# Side-chain swaps in a minibinder against an Azospirillum helix-turn-helix protein

The starting design was a helical minibinder of 66 residues that could not be placed reliably on its target, a helix-turn-helix domain-containing protein from Azospirillum.

Target sequence: MGSQDPTSVDELGSRISLVVGLYKTKTQAARSAGTTLEMLNRYIRGEHKLPLEKATGLCEPVGVSMNWLAWGIGPMLLSDCTPAAPSALDRMDEALLANLVEGVDVFLAAEDLQLPPRHKARVTVLFYRLLERRRARLQTEGSDIPPELRIGGHPVDISADPDLSDIVRLAE

Starting binder sequence: SARRLLYELAEDMEALLDDEEEREKFWEAFERIINAAGDDDDDTFEDTFLAMLRLLKRFKRESRRR

Backbone model:
């Protein structure tokens, strides 16, 4: 006979797993909680109690109620009917993304490479995050921003950057 | 933060590895790299990224030797 105590470590681990499922990846959940992936798995399996500060970091970005996580009381989400969070933080540069998508396709065609669709998507996201950070750093330093990193620029030249071209070839 | 971004990049790189054992080994090595880079050092982001890339290349080379 299993216990159905909502405060048990096993039931807490199950609720942690449900919260982690709201993240794009388990790694992102671990990062948000301020912990490692290995420790997150231990929390889920009930091998360790999740400390309060880590629970807060896990729940806050995805709008999960701390009362629900800790006790199973009330709805899981603080705001079940909230419209999609305003894209006020949507700093996605449509032009940068367009330059990158074109650059990837141009590079693949030039190298006569084909990527599985999932790998192509992951590489594109990885490059977008890297290039966005690079642009932000250059802006902070007052350095010239390359055309492929600007609005209205040209396609990202993947062949000119060994870091990017190596990743694409490895993704084949 | 730089650390959060590096974790996201590591997940994307891990997804390029087909073998579960390689993924676990990659993750263990990544954790060592990021712990050595320090918690708050945005200036080392590029160096850490290059170390991750070298790690991924090594795993792909070893996989091909089979």
């Amino acid at each position: 006979m299993g216990s159905q105590d909502p405060t048990s470590v096993d039931e807490l681990g199950s609720r942690i797993s449900l919260v982690v499922g709201l993240y794009k990846t388990k790694t992102q959940a671990a990062r948000s909680a301020g912990t490692t992936l290995e420790m997150l798995n231990r929390y889920i399996r009930g091998e360790h109690k999740l400390p309060l500060e880590k629970a807060t970091g896990l729940c806050e970005p995805v709008g999960v109620s701390m009362n629900w996580l800790a006790w199973g009381i009330g709805p899981m989400l603080l705001s079940d009917c909230t419209p999609a969070a305003p894209s006020a933080l949507d700093r996605m540069d449509e032009a940068l993304l367009a330059n990158l998508v074109e650059g990837v396709d141009v590079f693949l065609a030039a190298e006569d490479l084909q990527l599985p669709p999932r790998h192509k998507a992951r590489v594109t996201v990885l490059f977008y995050r890297l290039l966005e950070r690079r642009r932000a750093r250059l802006q902070t330093e007052g350095s010239d921003i390359p055309p492929e990193l600007r609005i209205g620029g040209h396609p990202v030249d993947i062949s000119a950057d060994p870091d990017l071209s190596d990743i694409v070839r490895l993704a084949e | 933060s730089a650390r959060r971004l590096l974790y996201e990049l590591a997940e994307d790189m891990e997804a390029l590895l087909d073998d579960e054992e390689e993924r676990e080994k990659f993750w263990e090595a990544f954790e060592r790299i990021i712990n050595a880079a320090g918690d708050d050092d945005d200036d080392t982001f590029e160096d850490t990224f290059l170390a991750m890339l070298r790690l991924l290349k090594r795993f792909k080379r070893e996989s091909r030797r089979r």

All structures and binding changes described here were computed, and none was measured. Each round applied one or more swaps to the parent, meaning the best binder design up to that point.

## Round 1: E8Q

Binder E8, in helix 1, became glutamine; without a reliable starting pose, its original contacts were unknown. Predicted affinity rose sharply, and the variant became the parent. The binder now had a defined pose, with Q8 lying against target R129. A neutral amide apparently suited this spot better than a carboxylate, although contact with an arginine did not explain that preference.

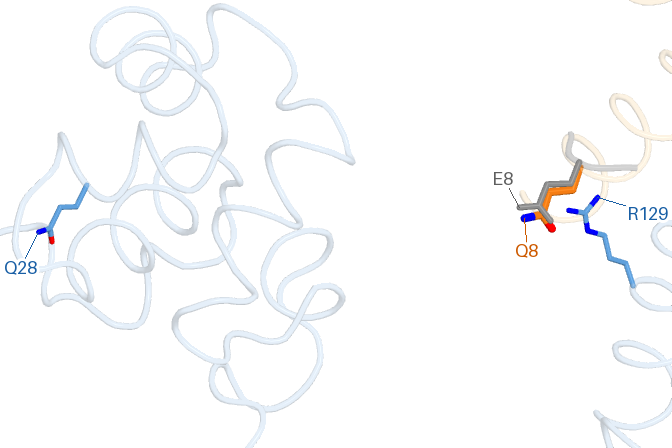
E8Q near target Q28 and R129, with the old side chain in gray, the new one in orange and target residues in blue. Here and below, any dashes link polar atoms that lie close in one sampled model; some don't hold up in repeat predictions, and the text doesn't count them.

## Round 2: A2M + E46D

Binder A2, in helix 1, had grazed target R133, and E46, in helix 3, had only brushed R133 and R137. The double swap scored above the parent and was carried forward.

M2 remained marginal, but in a shifted pose D46 formed salt bridges with both arginines, and binder D42 gained packing and a salt bridge with R137. The shorter acid probably fitted this basic patch better, though neither swap was tested alone.

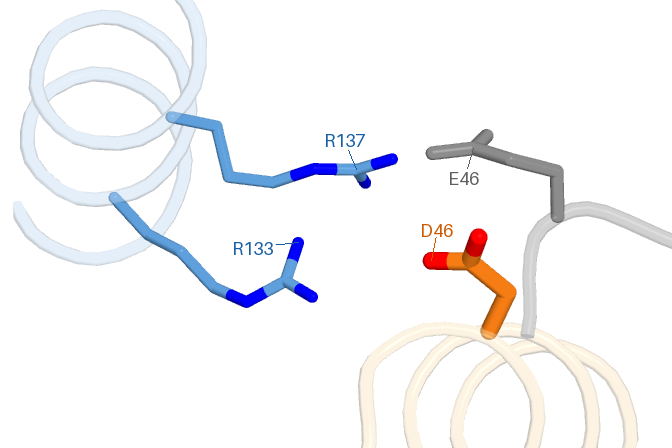
E46D beside target R133 and R137.

## Round 3: K57R

In helix 3, binder K57 had rested against target D166 and L170, forming a salt bridge with the aspartate. Arginine left predicted affinity essentially unchanged, and the parent was retained. R57 kept the salt bridge and the L170 contact, while binder R64 gained a hydrogen bond to the backbone of target E172. Either long, basic side chain seemed able to serve here.

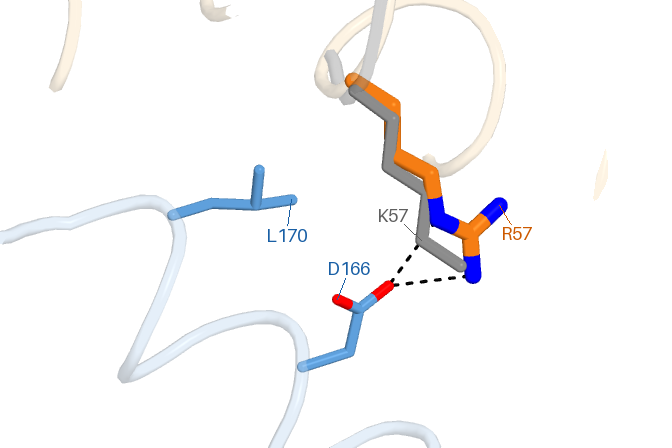
K57R with target D166 and L170.

## Round 4: S1N + D18L

Binder S1, at the amino terminus, had no lasting partner on the target, whereas the loop residue D18 had hydrogen-bonded to target H119. The pair was computed to be strongly unfavorable.

Neither new residue engaged the target. The pose moved, and binder D46 lost its salt bridge to R133 and R64 its bond to the R169 backbone, although binder R23 also moved away from the like-charged target R118. Losing the polar link to H119 was a plausible cause, but S1N could not be excluded.

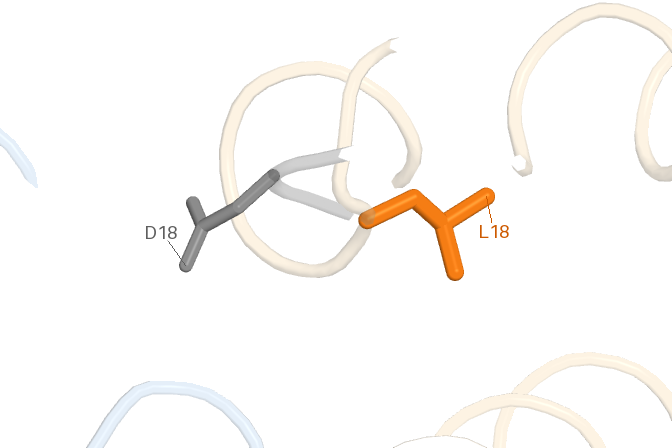
D18L, with the old binder superimposed on the new pose and no target residue near enough to draw.

## Round 5: D12N + L56P

Binder D12, in helix 1, had formed salt bridges with target R122 and R129 and touched L126; L56, in helix 3, had leaned on target L170. Predicted affinity fell steeply, and the binder no longer had a dependable placement. Either swap might have been responsible, since asparagine lacks the charge that paired with the arginines and proline tends to break a helix.

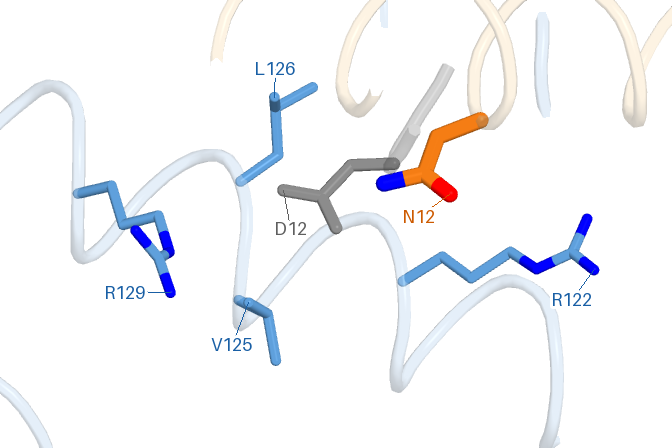
D12N among target R122, V125, L126 and R129.

## Round 6: E11D

Binder E11, a helix 1 residue without persistent target contacts, was shortened to aspartate. The variant scored about level with the parent and was not kept. D11 did form a salt bridge and a backbone hydrogen bond with target R122, and binder R64 reached the backbone of L170 and E172. Such exposed polar contacts may have gained little over interactions with water.

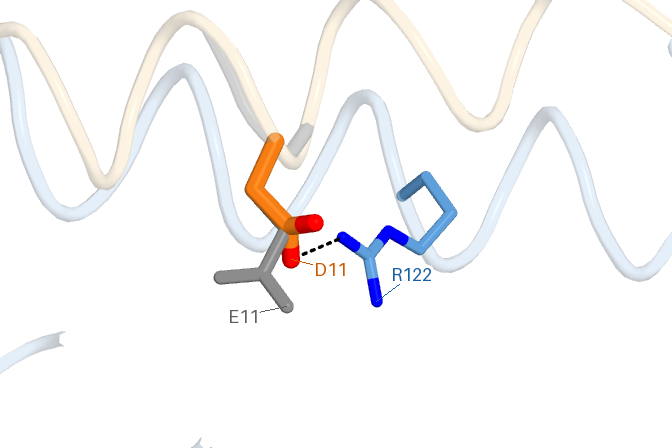
E11D near target R122, with the old binder overlaid on the new pose.

## Round 7: K57I

Isoleucine replaced binder K57, the partner of target D166 and L170. This swap was predicted to diminish binding greatly, and no trustworthy pose emerged. Since arginine had been tolerated, the position probably required length and positive charge to reach D166, and a short, branched hydrocarbon offered neither.

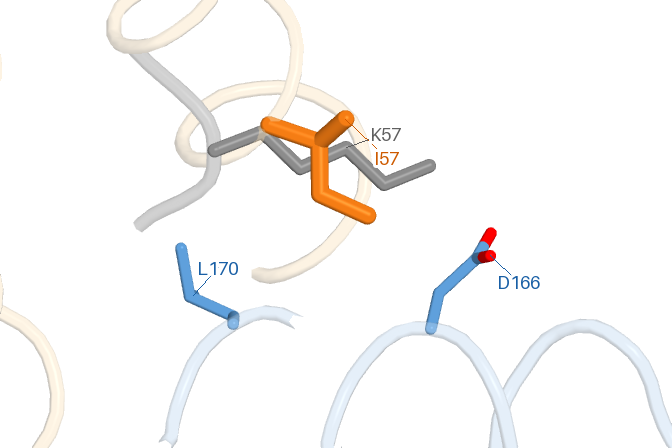
K57I next to target D166 and L170.

## Round 8: L53N

Binder L53, in helix 3, had nestled against target D163 and I167. With asparagine there, the design scored far below the parent.

N53 only skimmed those residues, and binder D18 lost its hydrogen bond to H119. New packing of binder M2 against R133 and M13 against L126 did not compensate. A polar amide was probably a poor substitute for leucine opposite the nonpolar I167.

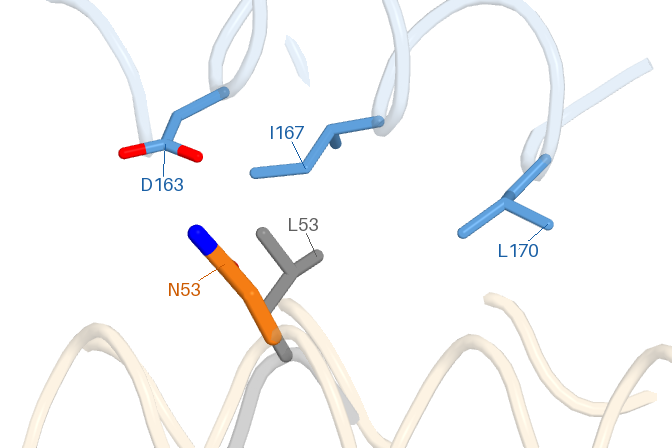
L53N facing target D163, I167 and L170.

## Round 9: L9F + A15E + R23M + D46E

In helix 1, binder L9 had sat among target L126, R129 and L130, while A15 had touched R122 and made a backbone hydrogen bond with R118. Binder R23, in helix 2, had lain near the like-charged R118, and D46 had paired with R133 and R137.

Predicted affinity decreased greatly, leaving the pose undefined. Phenylalanine may have crowded the leucine's site, and D46E reversed a swap from round 2, but the individual effects could not be separated.

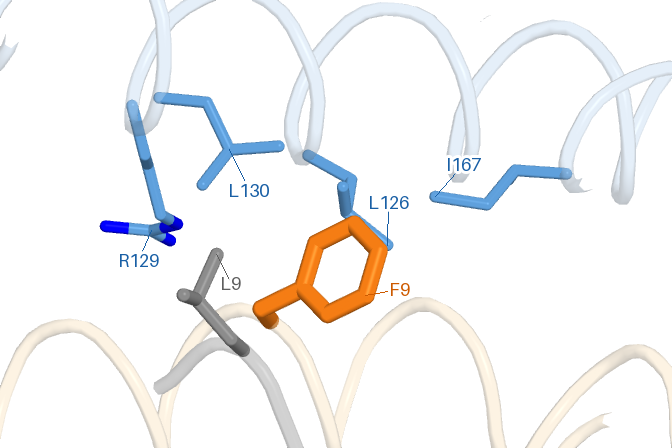
L9F among target L126, R129, L130 and I167, with the variant overlaid on the parent's pose.

## Round 10: F49L

Binder F49, in helix 3, had pressed against target L130. Its replacement by leucine was computed to be highly unfavorable. L49 still met L130, but the pose shifted and binder R64 lost its hydrogen bond to the R169 backbone. Hydrophobic character alone seemed insufficient; the larger, flat ring may have been needed to seat the helix.

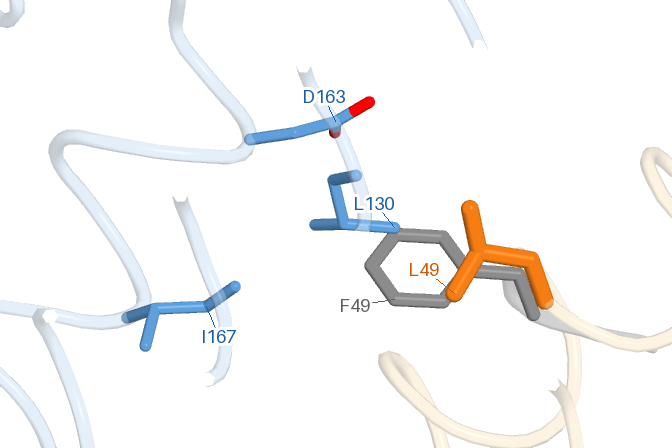
F49L near target L130, D163 and I167.

## Round 11: L16I + D18E + D46E + K57R

Binder L16, in helix 1, had fitted against target H119, V123 and A171, and D18 had bonded to H119. Binder D46 had paired with R133 and R137, and K57 had engaged D166 and L170. The combination scored well below the parent and could not be placed with confidence.

Every swap preserved chemical class, which pointed to side-chain length or branching as the difficulty. K57R had been neutral alone, making the other three the likelier causes.

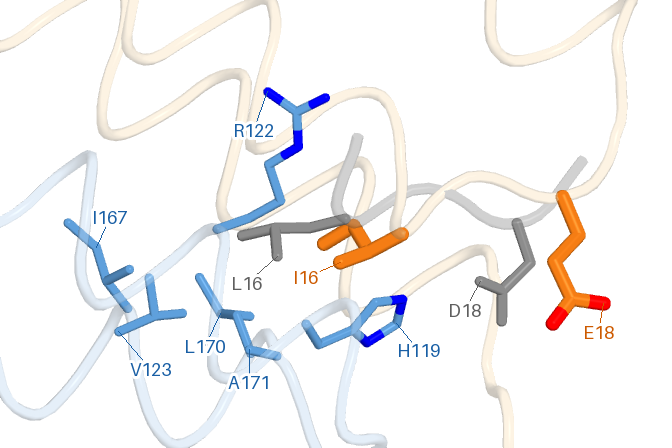
L16I and D18E near target H119, R122, V123 and A171, with the variant superimposed on the parent's pose.

## Round 12: R4M + L5K + M13Y + F45L

In helix 1, binder R4 had no regular partner, L5 had lain along target R129 and R133, and M13 had just reached L126. Binder F45, in helix 3, had also rested on R133. Predicted affinity fell by a wide margin, and the binding arrangement became uncertain. Lysine at position 5 would have faced two arginines, so repulsion was plausible, although the size changes at 13 and 45 could also have mattered.

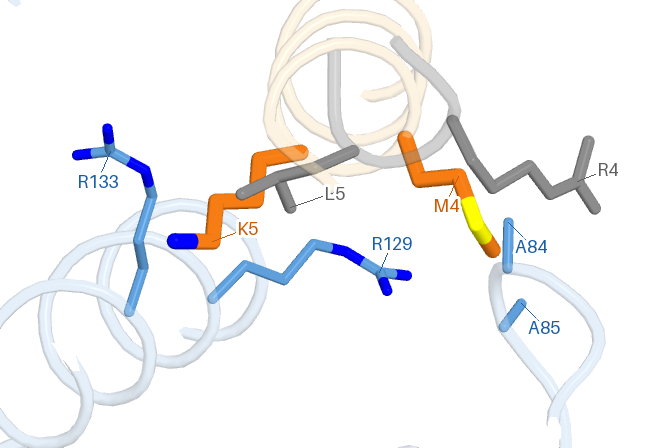
L5K and R4M with target A84, A85, R129 and R133, the variant being overlaid on the parent's pose.

## Round 13: R4W

Binder R4, which had made no sustained contact, was swapped for tryptophan. Predicted affinity stayed about the same, so the parent remained. The pose shifted, but W4 found no stable partner either. The position appeared to lie outside the working interface, where a large ring added little.

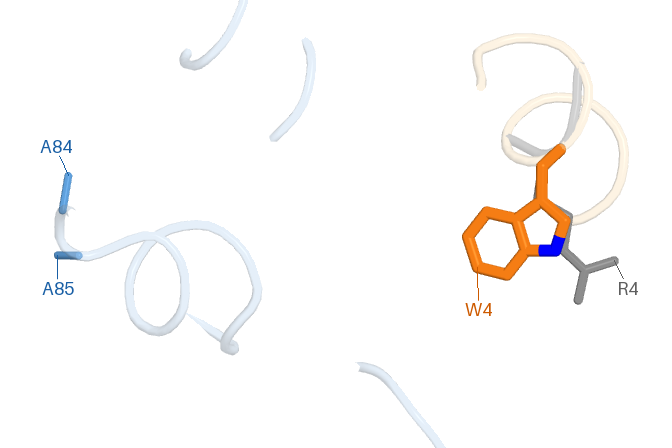
R4W near target A84 and A85.

## Round 14: R4Y + L56Y

Tyrosines replaced both the unengaged binder R4 and L56, which had contacted target L170. Together they were predicted to diminish binding severely, and no clear pose remained. Because position 4 had accepted tryptophan, suspicion fell mainly on L56Y, whose bulky, polar-tipped ring may not have fitted beside L170.

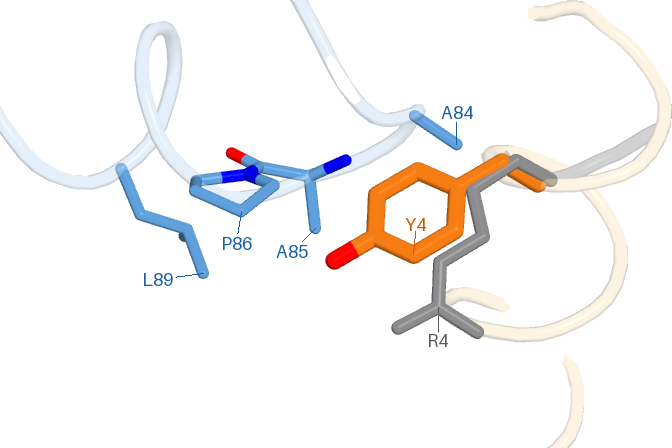
R4Y near target A84, A85, P86 and L89, with the variant placed on the parent's pose.

## Round 15: L5E + D42E + K60Y + R64V

Binder L5 had lain against target R129 and R133, and D42 had formed salt bridges with R133 and R137. Late in helix 3, binder K60 had touched L170 and hydrogen-bonded to its backbone, while R64 had bonded to the backbone of R169.

The variant scored far below the parent, with no reliable placement. Valine cannot reproduce arginine's side-chain hydrogen bonds, and the packing at 5 and 60 may also have suffered, but no single swap could be blamed.

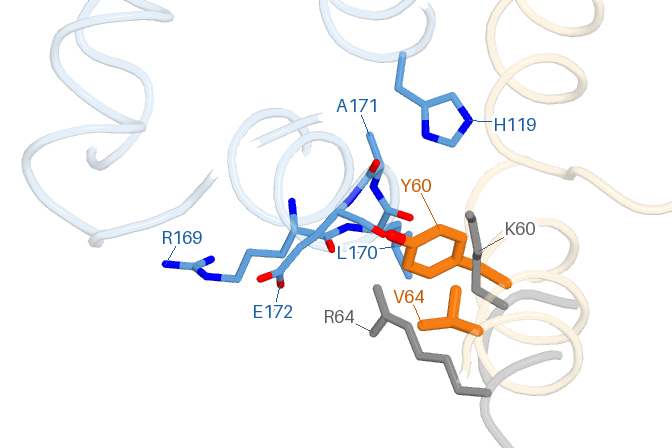
K60Y and R64V near target R169, L170, A171 and E172, with the variant overlaid on the parent's pose.

## Round 16: E11D + E24R + K57R + S63E

Binder E11, E24 and S63, in helices 1, 2 and 3 respectively, had lacked consistent target contacts; K57 had engaged target D166 and L170. Predicted affinity increased, and all four swaps passed into the new parent.

D11 made a salt bridge and a backbone hydrogen bond with target R122, R57 retained the lysine's partners, and R24 and E63 remained unengaged. As the pose shifted, binder R64 took over from K60 in bonding to the L170 backbone. E11D and K57R had each been neutral alone, so the contacts did not readily explain the gain. Small effects may have added up, or the other two swaps may have acted indirectly.

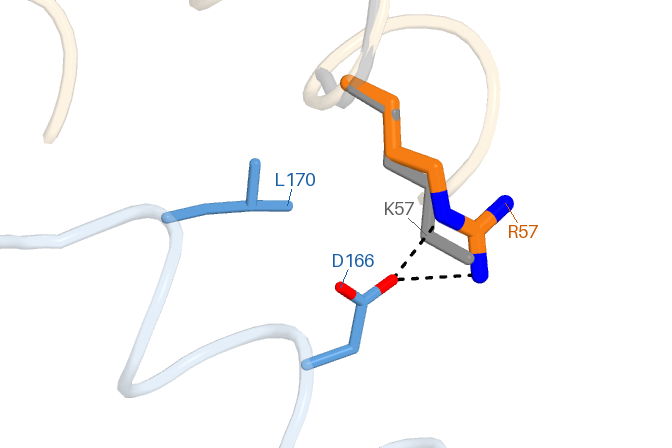
K57R alongside target D166 and L170.

## Round 17: K60I

Binder K60, which still leaned on target L170 but no longer bonded to its backbone, became isoleucine. The swap was computed to be very unfavorable, and the pose lost definition. Lysine thus seemed to supply more than nonpolar surface, perhaps through its flexible reach or its charge near the target's acidic carboxyl end.

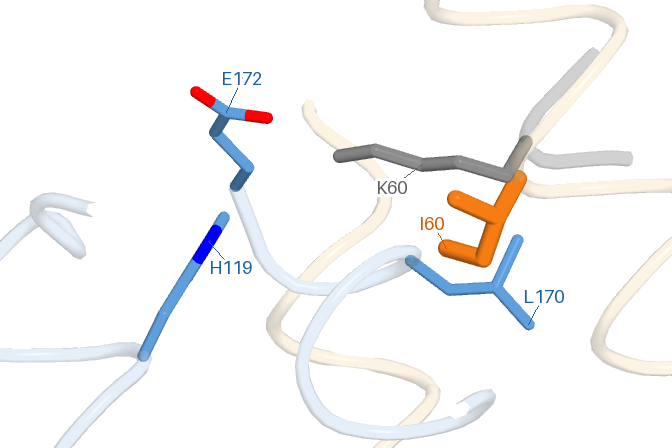
K60I near target H119, L170 and E172, with the variant superimposed on the parent's pose.

## Round 18: D42E + F49Y

Binder D42 had paired with target R133 and R137, and F49 had rested on L130. Predicted affinity decreased, though not drastically, and the parent was kept.

Both new residues preserved those contacts. Binder L16 gained a backbone hydrogen bond with H119, while L53 lost its contact with D163. The added methylene or hydroxyl may have disturbed the seating of helix 3, but their effects were not separated.

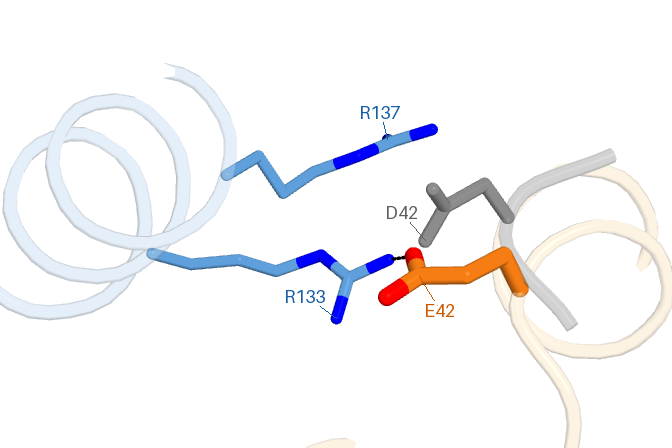
D42E beside target R133 and R137.

## The resulting design: A2M + E8Q + E11D + E24R + E46D + K57R + S63E

The best design overall came from round 16 and included the swaps of rounds 1 and 2. It scored far above the starting design and had a confidently predicted interface.

Final binder sequence: SMRRLLYQLADDMEALLDDEEERRKFWEAFERIINAAGDDDDDTFDDTFLAMLRLLRRFKREERRR

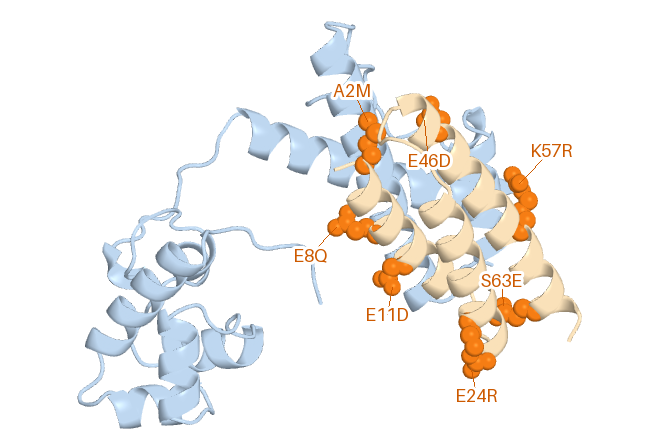
The whole final complex, with the target in pale blue, the binder in pale orange and side chains that differ from the start as orange spheres.

## What the predictions favored

Binder helices 1 and 3 carried the interface, meeting a helical target surface that mixed arginines with nonpolar residues. The predictions favored short acids opposite the arginines: D12 toward target R122 and R129, and D42 and D46 toward the R133 and R137 patch. Aspartate at loop position 18 supplied a link to target H119. These preferences came from combined swaps and remained tentative. Acid was not preferred everywhere, since the clearest isolated gain came from neutral glutamine at position 8, beside R129.

The favored nonpolar contacts included phenylalanine at binder position 49 against target L130 and leucine at 53 against I167, each supported by a single swap. Binder L5, L9, L16, F45 and L56 added further packing, though they were changed only in groups. Near the target's carboxyl end, the predictions favored long, basic side chains: lysine or arginine at 57 for D166, lysine at 60 beside L170 and, less certainly, arginine at 64 for the target backbone.

The changes to avoid were isoleucine at 57 or 60, a polar amide at 53 and a smaller aliphatic side chain at 49. Proline or tyrosine at 56 and charge at 5 were also suspect. Position 4 tolerated tryptophan without benefit, and a new salt bridge at 11 was not enough by itself to raise predicted affinity.